Reading a minibinder interface with a DUF4440 protein

The target is a DUF4440 domain-containing protein from Pseudomonadota: MPSHVETLIALECSLHEPQIRCSAERLGARLHEQFREFGRSGAVYNRLSILAQVANADVQPTIWAQDFALETLSDDLALLTYRSAHIDQNGQLHRHTNRSSLWQWTDDGWQMRFHQGTPTEAFEKKTTEIGPHCVNGLT

The starting design is a 91-residue minibinder: MSERKIDLREAERISARAAAALRRGDPRAYRSLILSLFDFAAENGAVSAVIRREGGYNIYTFYDASGELLLERVIPTTDEIEQAMREDHLQ

Backbone model:
Amino acid sequence: MPSHVETLIALECSLHEPQIRCSAERLGARLHEQFREFGRSGAVYNRLSILAQVANADVQPTIWAQDFALETLSDDLALLTYRSAHIDQNGQLHRHTNRSSLWQWTDDGWQMRFHQGTPTEAFEKKTTEIGPHCVNGLT
Amino acid sequence: MSERKIDLREAERISARAAAALRRGDPRAYRSLILSLFDFAAENGAVSAVIRREGGYNIYTFYDASGELLLERVIPTTDEIEQAMREDHLQ
């Protein structure tokens, strides 16, 4: 079977892209109706507040993500964990975060059911091809 | 079909508490109360929302599944409180 890890990492990283994040329709297609998020601040978001606030944000950060790990909990439920940060034009990371996403397979495909970000200490930026990493809008 | 009765007193109560949090400079309480408005709207059938900034106010407009206006709230804000509420979702 093609692994869910590649698919779910790609879906997670797509949510870091400005073209996806700025569109309530495209972002909304990836969020479960009962989606909840615990943000870095401890604030609790639902699907409606995420779509309204993220799609209307003036500035979209450039997201770096690394150290992805997937645990398939059932045929239709997967836990994806990784570490993320904002990356500046000099390649320096800030706002280092431990991330977890619960992805649920539905009739509309994989949808994120839950996301949590927890501030963490700086980690060393990976420069190898060992694992995928995401950079918003960079090619 | 046309009898959407949303408890406008609860929406006003949340809005008033958010305004009070703004006056005391409490961005965590302000954010929590704004998010409570979104929870309230979702519980009452909202599936989409638009936020517009108009000077010292945010205008929150909530729509149901048919695209009809469900609720609109005007809540004061400042540049300082908006900056303090920095985005922390999906990032």

The site spans a target strand carrying Tyr45 and Asn46, the preceding turn around Ser41, and a helix presenting Leu48, Ser49, Ala52 and Gln53. The binder's second helix sets Leu35 against Tyr45 and Phe38 against that target helix. Binder Asp88 hydrogen-bonds to the turn, and the tail beyond it reaches target Arg21, Glu37 and Arg99.

All structures and binding outcomes here are computed predictions, not measurements. Each mutant is built on and compared with the reference, the best design so far.

Asp39→Met + Asp88→Asn + Leu90→Lys is predicted to weaken binding greatly. The mutant cannot be placed reliably, so only the old contacts guide us. Binder Asp39 pairs with target Arg36, Asp88 hydrogen-bonds to Arg40, Ser41 and Tyr45, and Leu90 lies against Met112 and His115. Disturbing any of these could contribute.

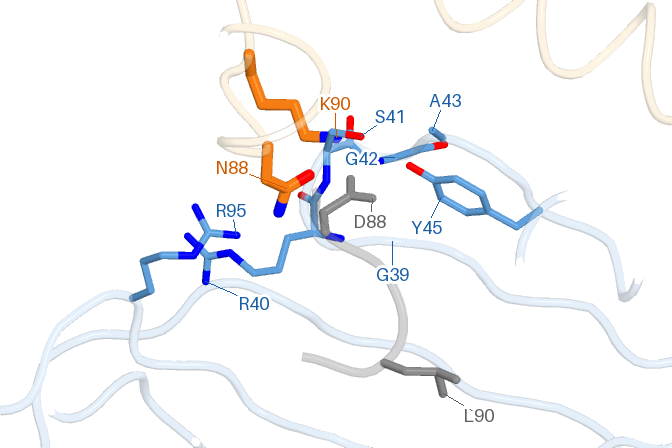
Asp88→Asn and Leu90→Lys are overlaid on the earlier pose near target Arg40, Ser41 and Tyr45, with old side chains gray, new ones orange and target residues blue. These views use one predicted model apiece and draw its polar contacts as dashes; some don't hold up in repeat predictions, and the text doesn't count them.

Leu90→Ala leaves predicted binding about the same. The alanine only grazes target His86 and Arg95, and binder Asp88 loses some contacts. The leucine side chain therefore seems dispensable, though the reference keeps it.

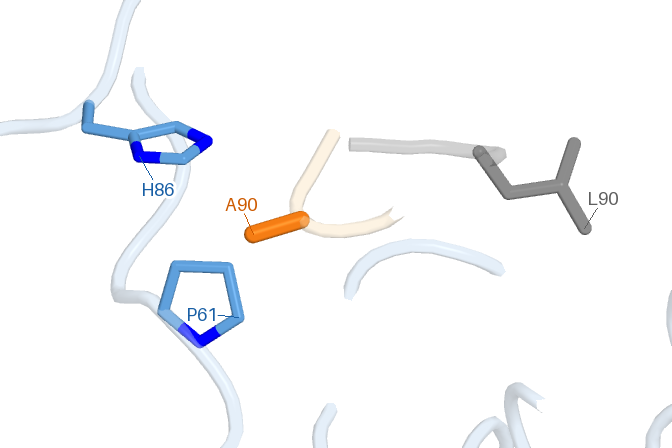
Leu90→Ala is shown in the new pose with target Pro61 and His86.

Ile51→Ala + Asp88→Asn + Leu90→Gly is expected to give a weaker binder. The pose shifts, binder position 51 leaves target Ala52 and Gln53, and Asn88 merely brushes Ser41. New backbone hydrogen bonds from Ala51 and Gly90 apparently do not compensate, but no single substitution can be blamed.

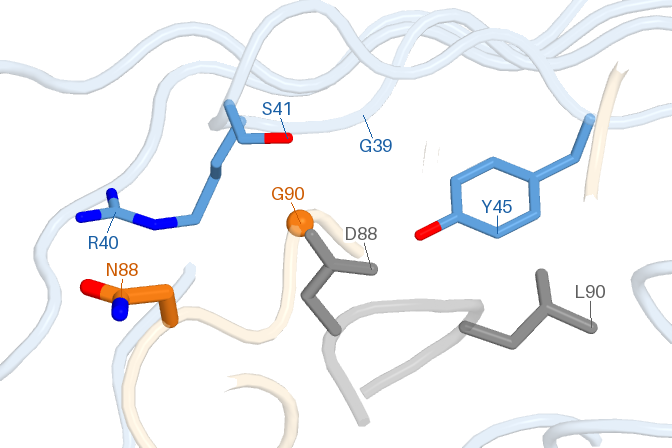
Leu90→Gly and Asp88→Asn appear in the new pose beside target Gly39, Arg40, Ser41 and Tyr45.

Asp39→Thr + Leu90→Arg is predicted to weaken binding. Threonine gives up the salt bridge to target Arg36 and the hydrogen bond to Asn46. The new arginine pairs with target Glu12 and Glu37 but sits near the positive Arg21. Either the lost bonds or that repulsion may outweigh the gains.

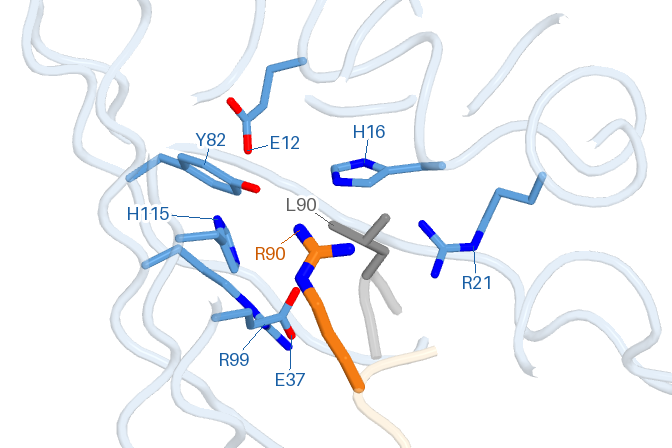
Leu90→Arg is shown in the new pose among target Glu12, Arg21, Glu37 and His115.

Arg31→Met is predicted to strengthen binding, and this mutant becomes the reference. In the binder's second helix, arginine hydrogen-bonds to target Ser41, whereas methionine makes only light contact. Binder Leu35 now reaches Ala43 and Asp88 adds a backbone bond to Arg40, although the tail loses some contacts. Removing the arginine may let its neighbors settle against the turn.

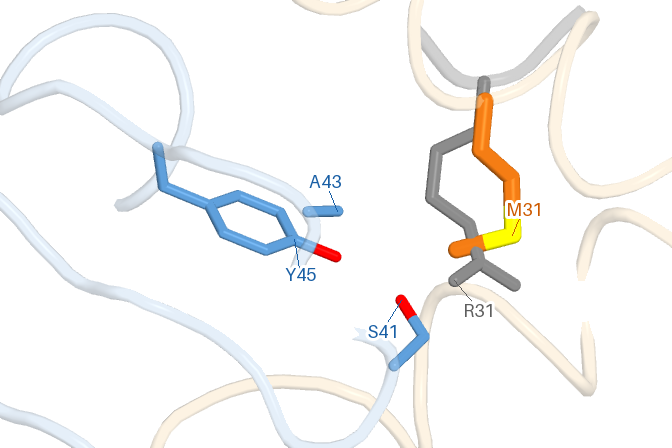
Arg31→Met is drawn with target Ser41, Ala43 and Tyr45.

With Gly56→Asp + His89→Ala, the design is expected to be a stronger binder, and both substitutions carry forward. Binder loop position 56 makes no lasting target contact. Ala89 keeps the histidine's contact with target Tyr45 but drops Ile50, Gln53 and Val54, while binder Gln91 gains Pro61, His86 and Arg99. A smaller residue may help the tail seat, though the two effects are not separated.

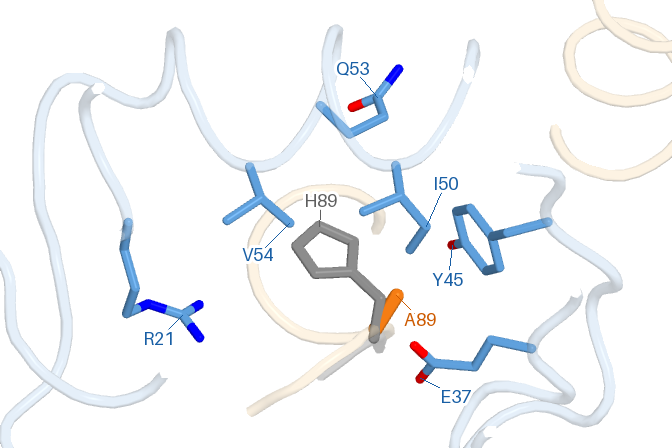
His89→Ala is shown with target Tyr45, Ile50, Gln53 and Val54.

Glu54→Arg + Thr78→Phe + Ile81→Ala strengthens predicted binding, and all three enter the reference. None of these positions touches the target steadily, before or after. Binder Ala89 gains contact with target Gln53 while a few other interactions disappear, so the contacts do not explain the improvement.

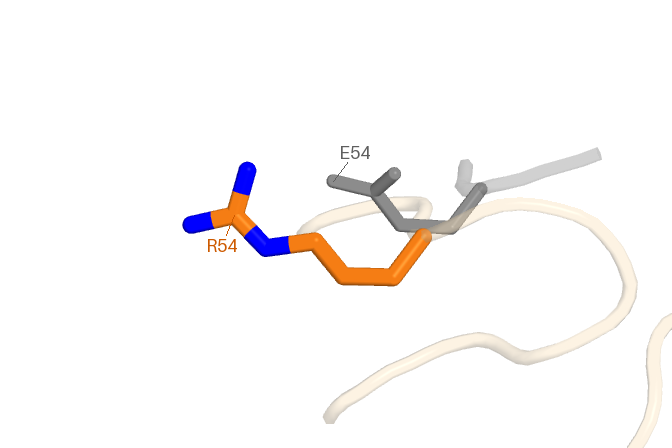
Glu54→Arg is shown with no target residue near enough to draw.

Met31→Leu + Ser48→Asn is expected to make a weaker binder. Both binder positions only skim the target in either form. Binder Met85 gains target Tyr45 and Ala89 loses Gln53, an exchange that leaves the cause unclear.

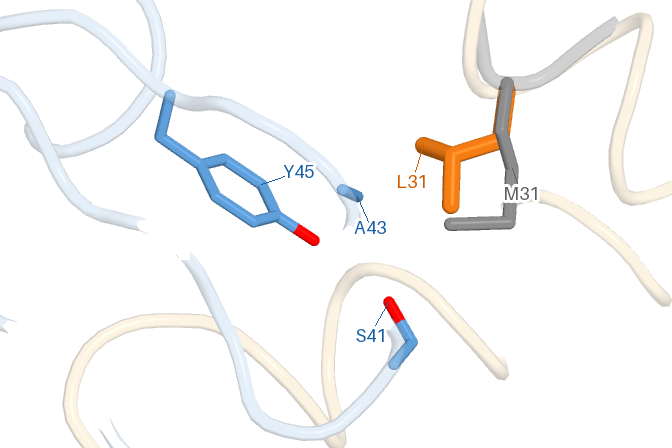
Met31→Leu appears beside target Ser41, Ala43 and Tyr45.

Phe38→Ile + Glu82→Phe is predicted to weaken binding sharply. Isoleucine still meets target Leu48 and Ser49 but loses Ala52 and the backbone hydrogen bond to Asn46. Phe82, in the binder's third helix, finds no steady partner. A short, branched side chain plausibly cannot replace the ring at 38, although position 82 may share the cost.

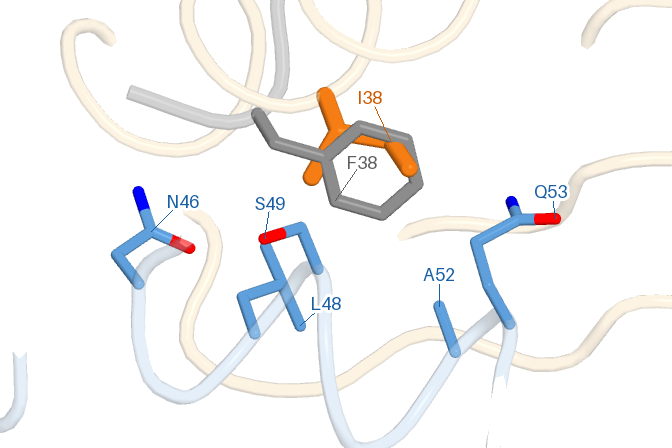
Phe38→Ile is drawn with target Asn46, Leu48, Ser49 and Ala52.

Arg86→Leu weakens predicted binding. This third-helix leucine rests against target Ala57, where arginine only brushes Gln53, and binder Ala89 loses its own Gln53 contact. An added hydrophobic contact is not automatically a gain.

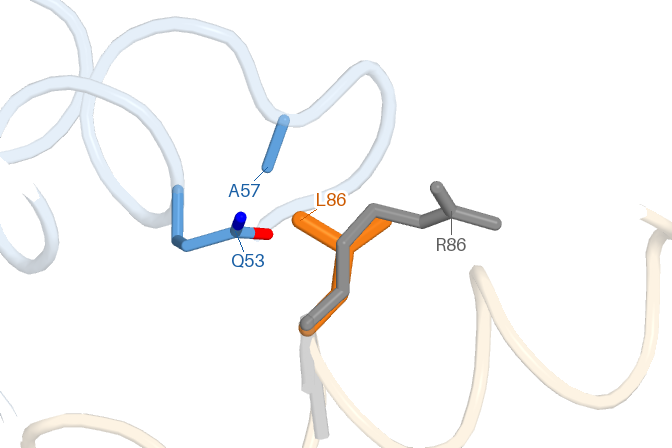
Arg86→Leu is shown near target Gln53 and Ala57.

Arg28→Glu + Met31→Gln is expected to bind about as well as the reference, which stays unchanged. Both binder positions lose touch with the target, including the hydrogen bond from Arg28 to target Ser41. That bond appears to matter little.

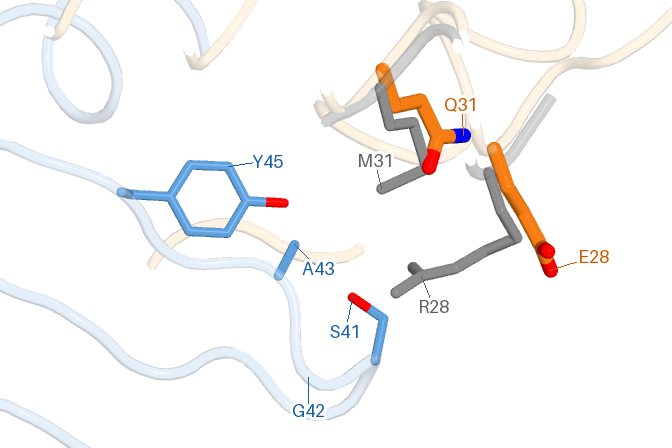
Met31→Gln and Arg28→Glu appear with target Ser41, Gly42, Ala43 and Tyr45.

Phe38→Leu + Glu82→Pro is expected to yield a much weaker binder. No reliable binding arrangement emerges. Leucine removes the ring that covers the target helix, and proline, lacking a backbone NH, may disrupt the binder's third helix. Either could be responsible.

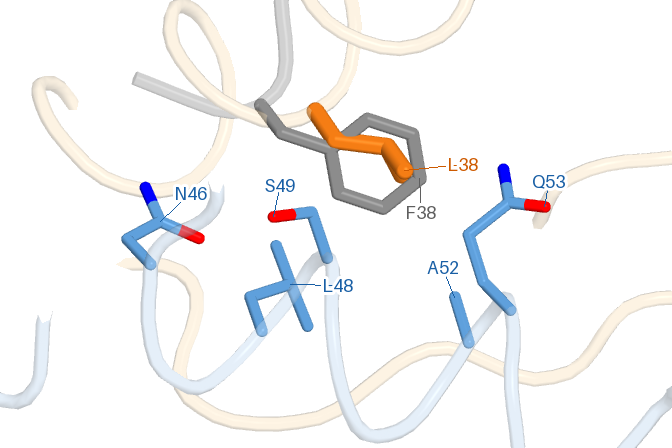
Phe38→Leu is shown with target Asn46, Leu48, Ser49 and Ala52.

For Asp88→Ser + Gln91→Arg, predicted binding is far weaker. Serine keeps target Tyr45 but loses the hydrogen bonds to Arg40 and Ser41, whose backbone and hydroxyl donors suit a carboxylate. Binder Arg91 gains a bond to target Gln60, but loses His86 and Arg95 and brings positive charge near Arg21. Both substitutions are plausible causes.

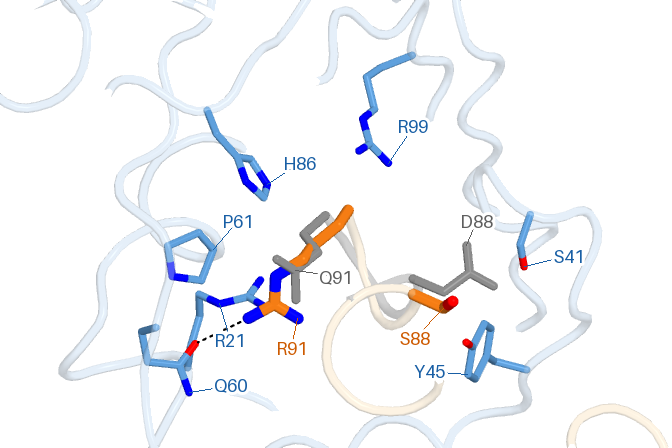
Gln91→Arg and Asp88→Ser are drawn with target Arg21, Ser41, Tyr45, Gln60 and His86.

Arg86→Gln makes little difference to predicted binding and is not kept. Like leucine here, glutamine meets target Ala57 while binder Ala89 loses Gln53. Those shared changes therefore cannot by themselves explain the leucine result; this position may simply prefer a polar side chain.

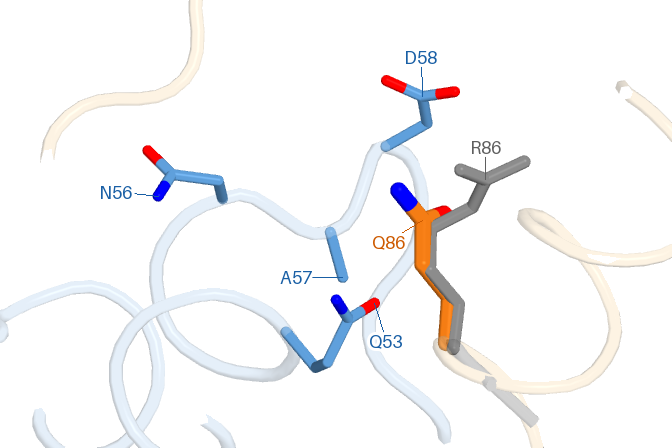
Arg86→Gln appears beside target Gln53, Asn56, Ala57 and Asp58.

Phe62→Met + Met85→Glu is predicted to weaken binding. On the binder's second strand, methionine scarcely reaches target Leu48, which the phenylalanine covers. Glu85 lies against target Tyr45 and Gln53 without a salt bridge. Lost packing or an unpaired charge could account for the decline.

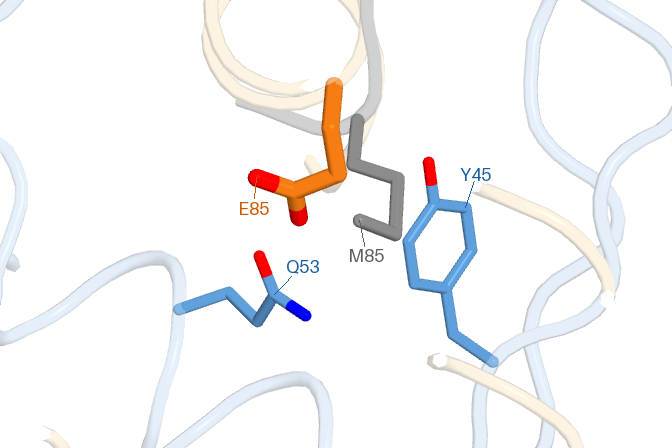
Met85→Glu is shown with target Tyr45 and Gln53.

Met31→Leu + Leu35→Val + Phe38→Leu is expected to give a far weaker binder. Its placement on the target is uncertain. The substitutions trim the helical face that meets target Tyr45, Leu48 and Ala52, suggesting that shape matters here as well as hydrophobicity.

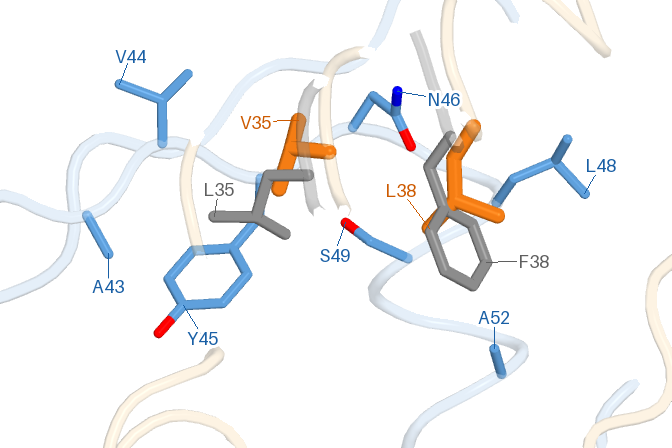
Phe38→Leu and Leu35→Val are drawn with target Tyr45, Asn46, Leu48 and Ala52.

The best design thus carries Arg31→Met + Glu54→Arg + Gly56→Asp + Thr78→Phe + Ile81→Ala + His89→Ala. It is predicted to bind far more strongly than the start, with a confidently modelled interface.

Its sequence is: MSERKIDLREAERISARAAAALRRGDPRAYMSLILSLFDFAAENGAVSAVIRRRGDYNIYTFYDASGELLLERVIPTFDEAEQAMREDALQ

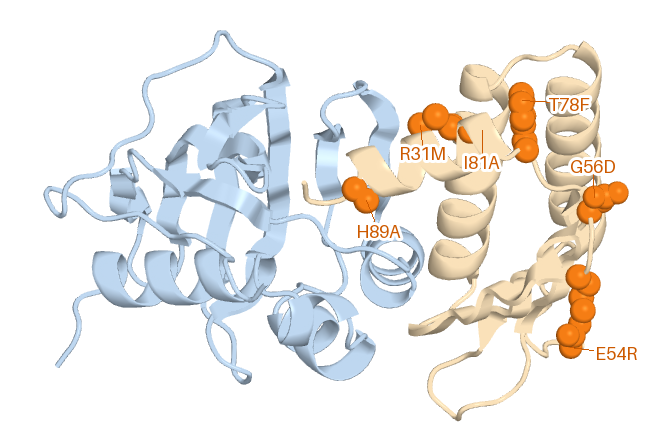
The final complex has the target in pale blue and the binder in pale orange, with side chains that differ from the start as orange spheres.

The predictions favor a binder that combines a hydrophobic face with a polar anchor. Binder Phe38 and Phe62 supply aromatic rings around target Leu48, while Leu35 covers Tyr45 and Met85 meets Gln53. Binder Asp88 supplies a carboxylate at the Arg40 and Ser41 turn, and Asp39 hydrogen-bonds to Asn46. Every mutant altering one of these positions fares worse, though always with other substitutions alongside.

The predictions also favor methionine over arginine at binder position 31, a polar residue at 86, and possibly a small one at 89. The tail holds on largely through backbone hydrogen bonds, and position 90 tolerates alanine. They argue against shrinking the hydrophobic face, replacing Asp88 and, more tentatively, putting proline in the third helix or positive charge at 90 or 91, near target Arg21.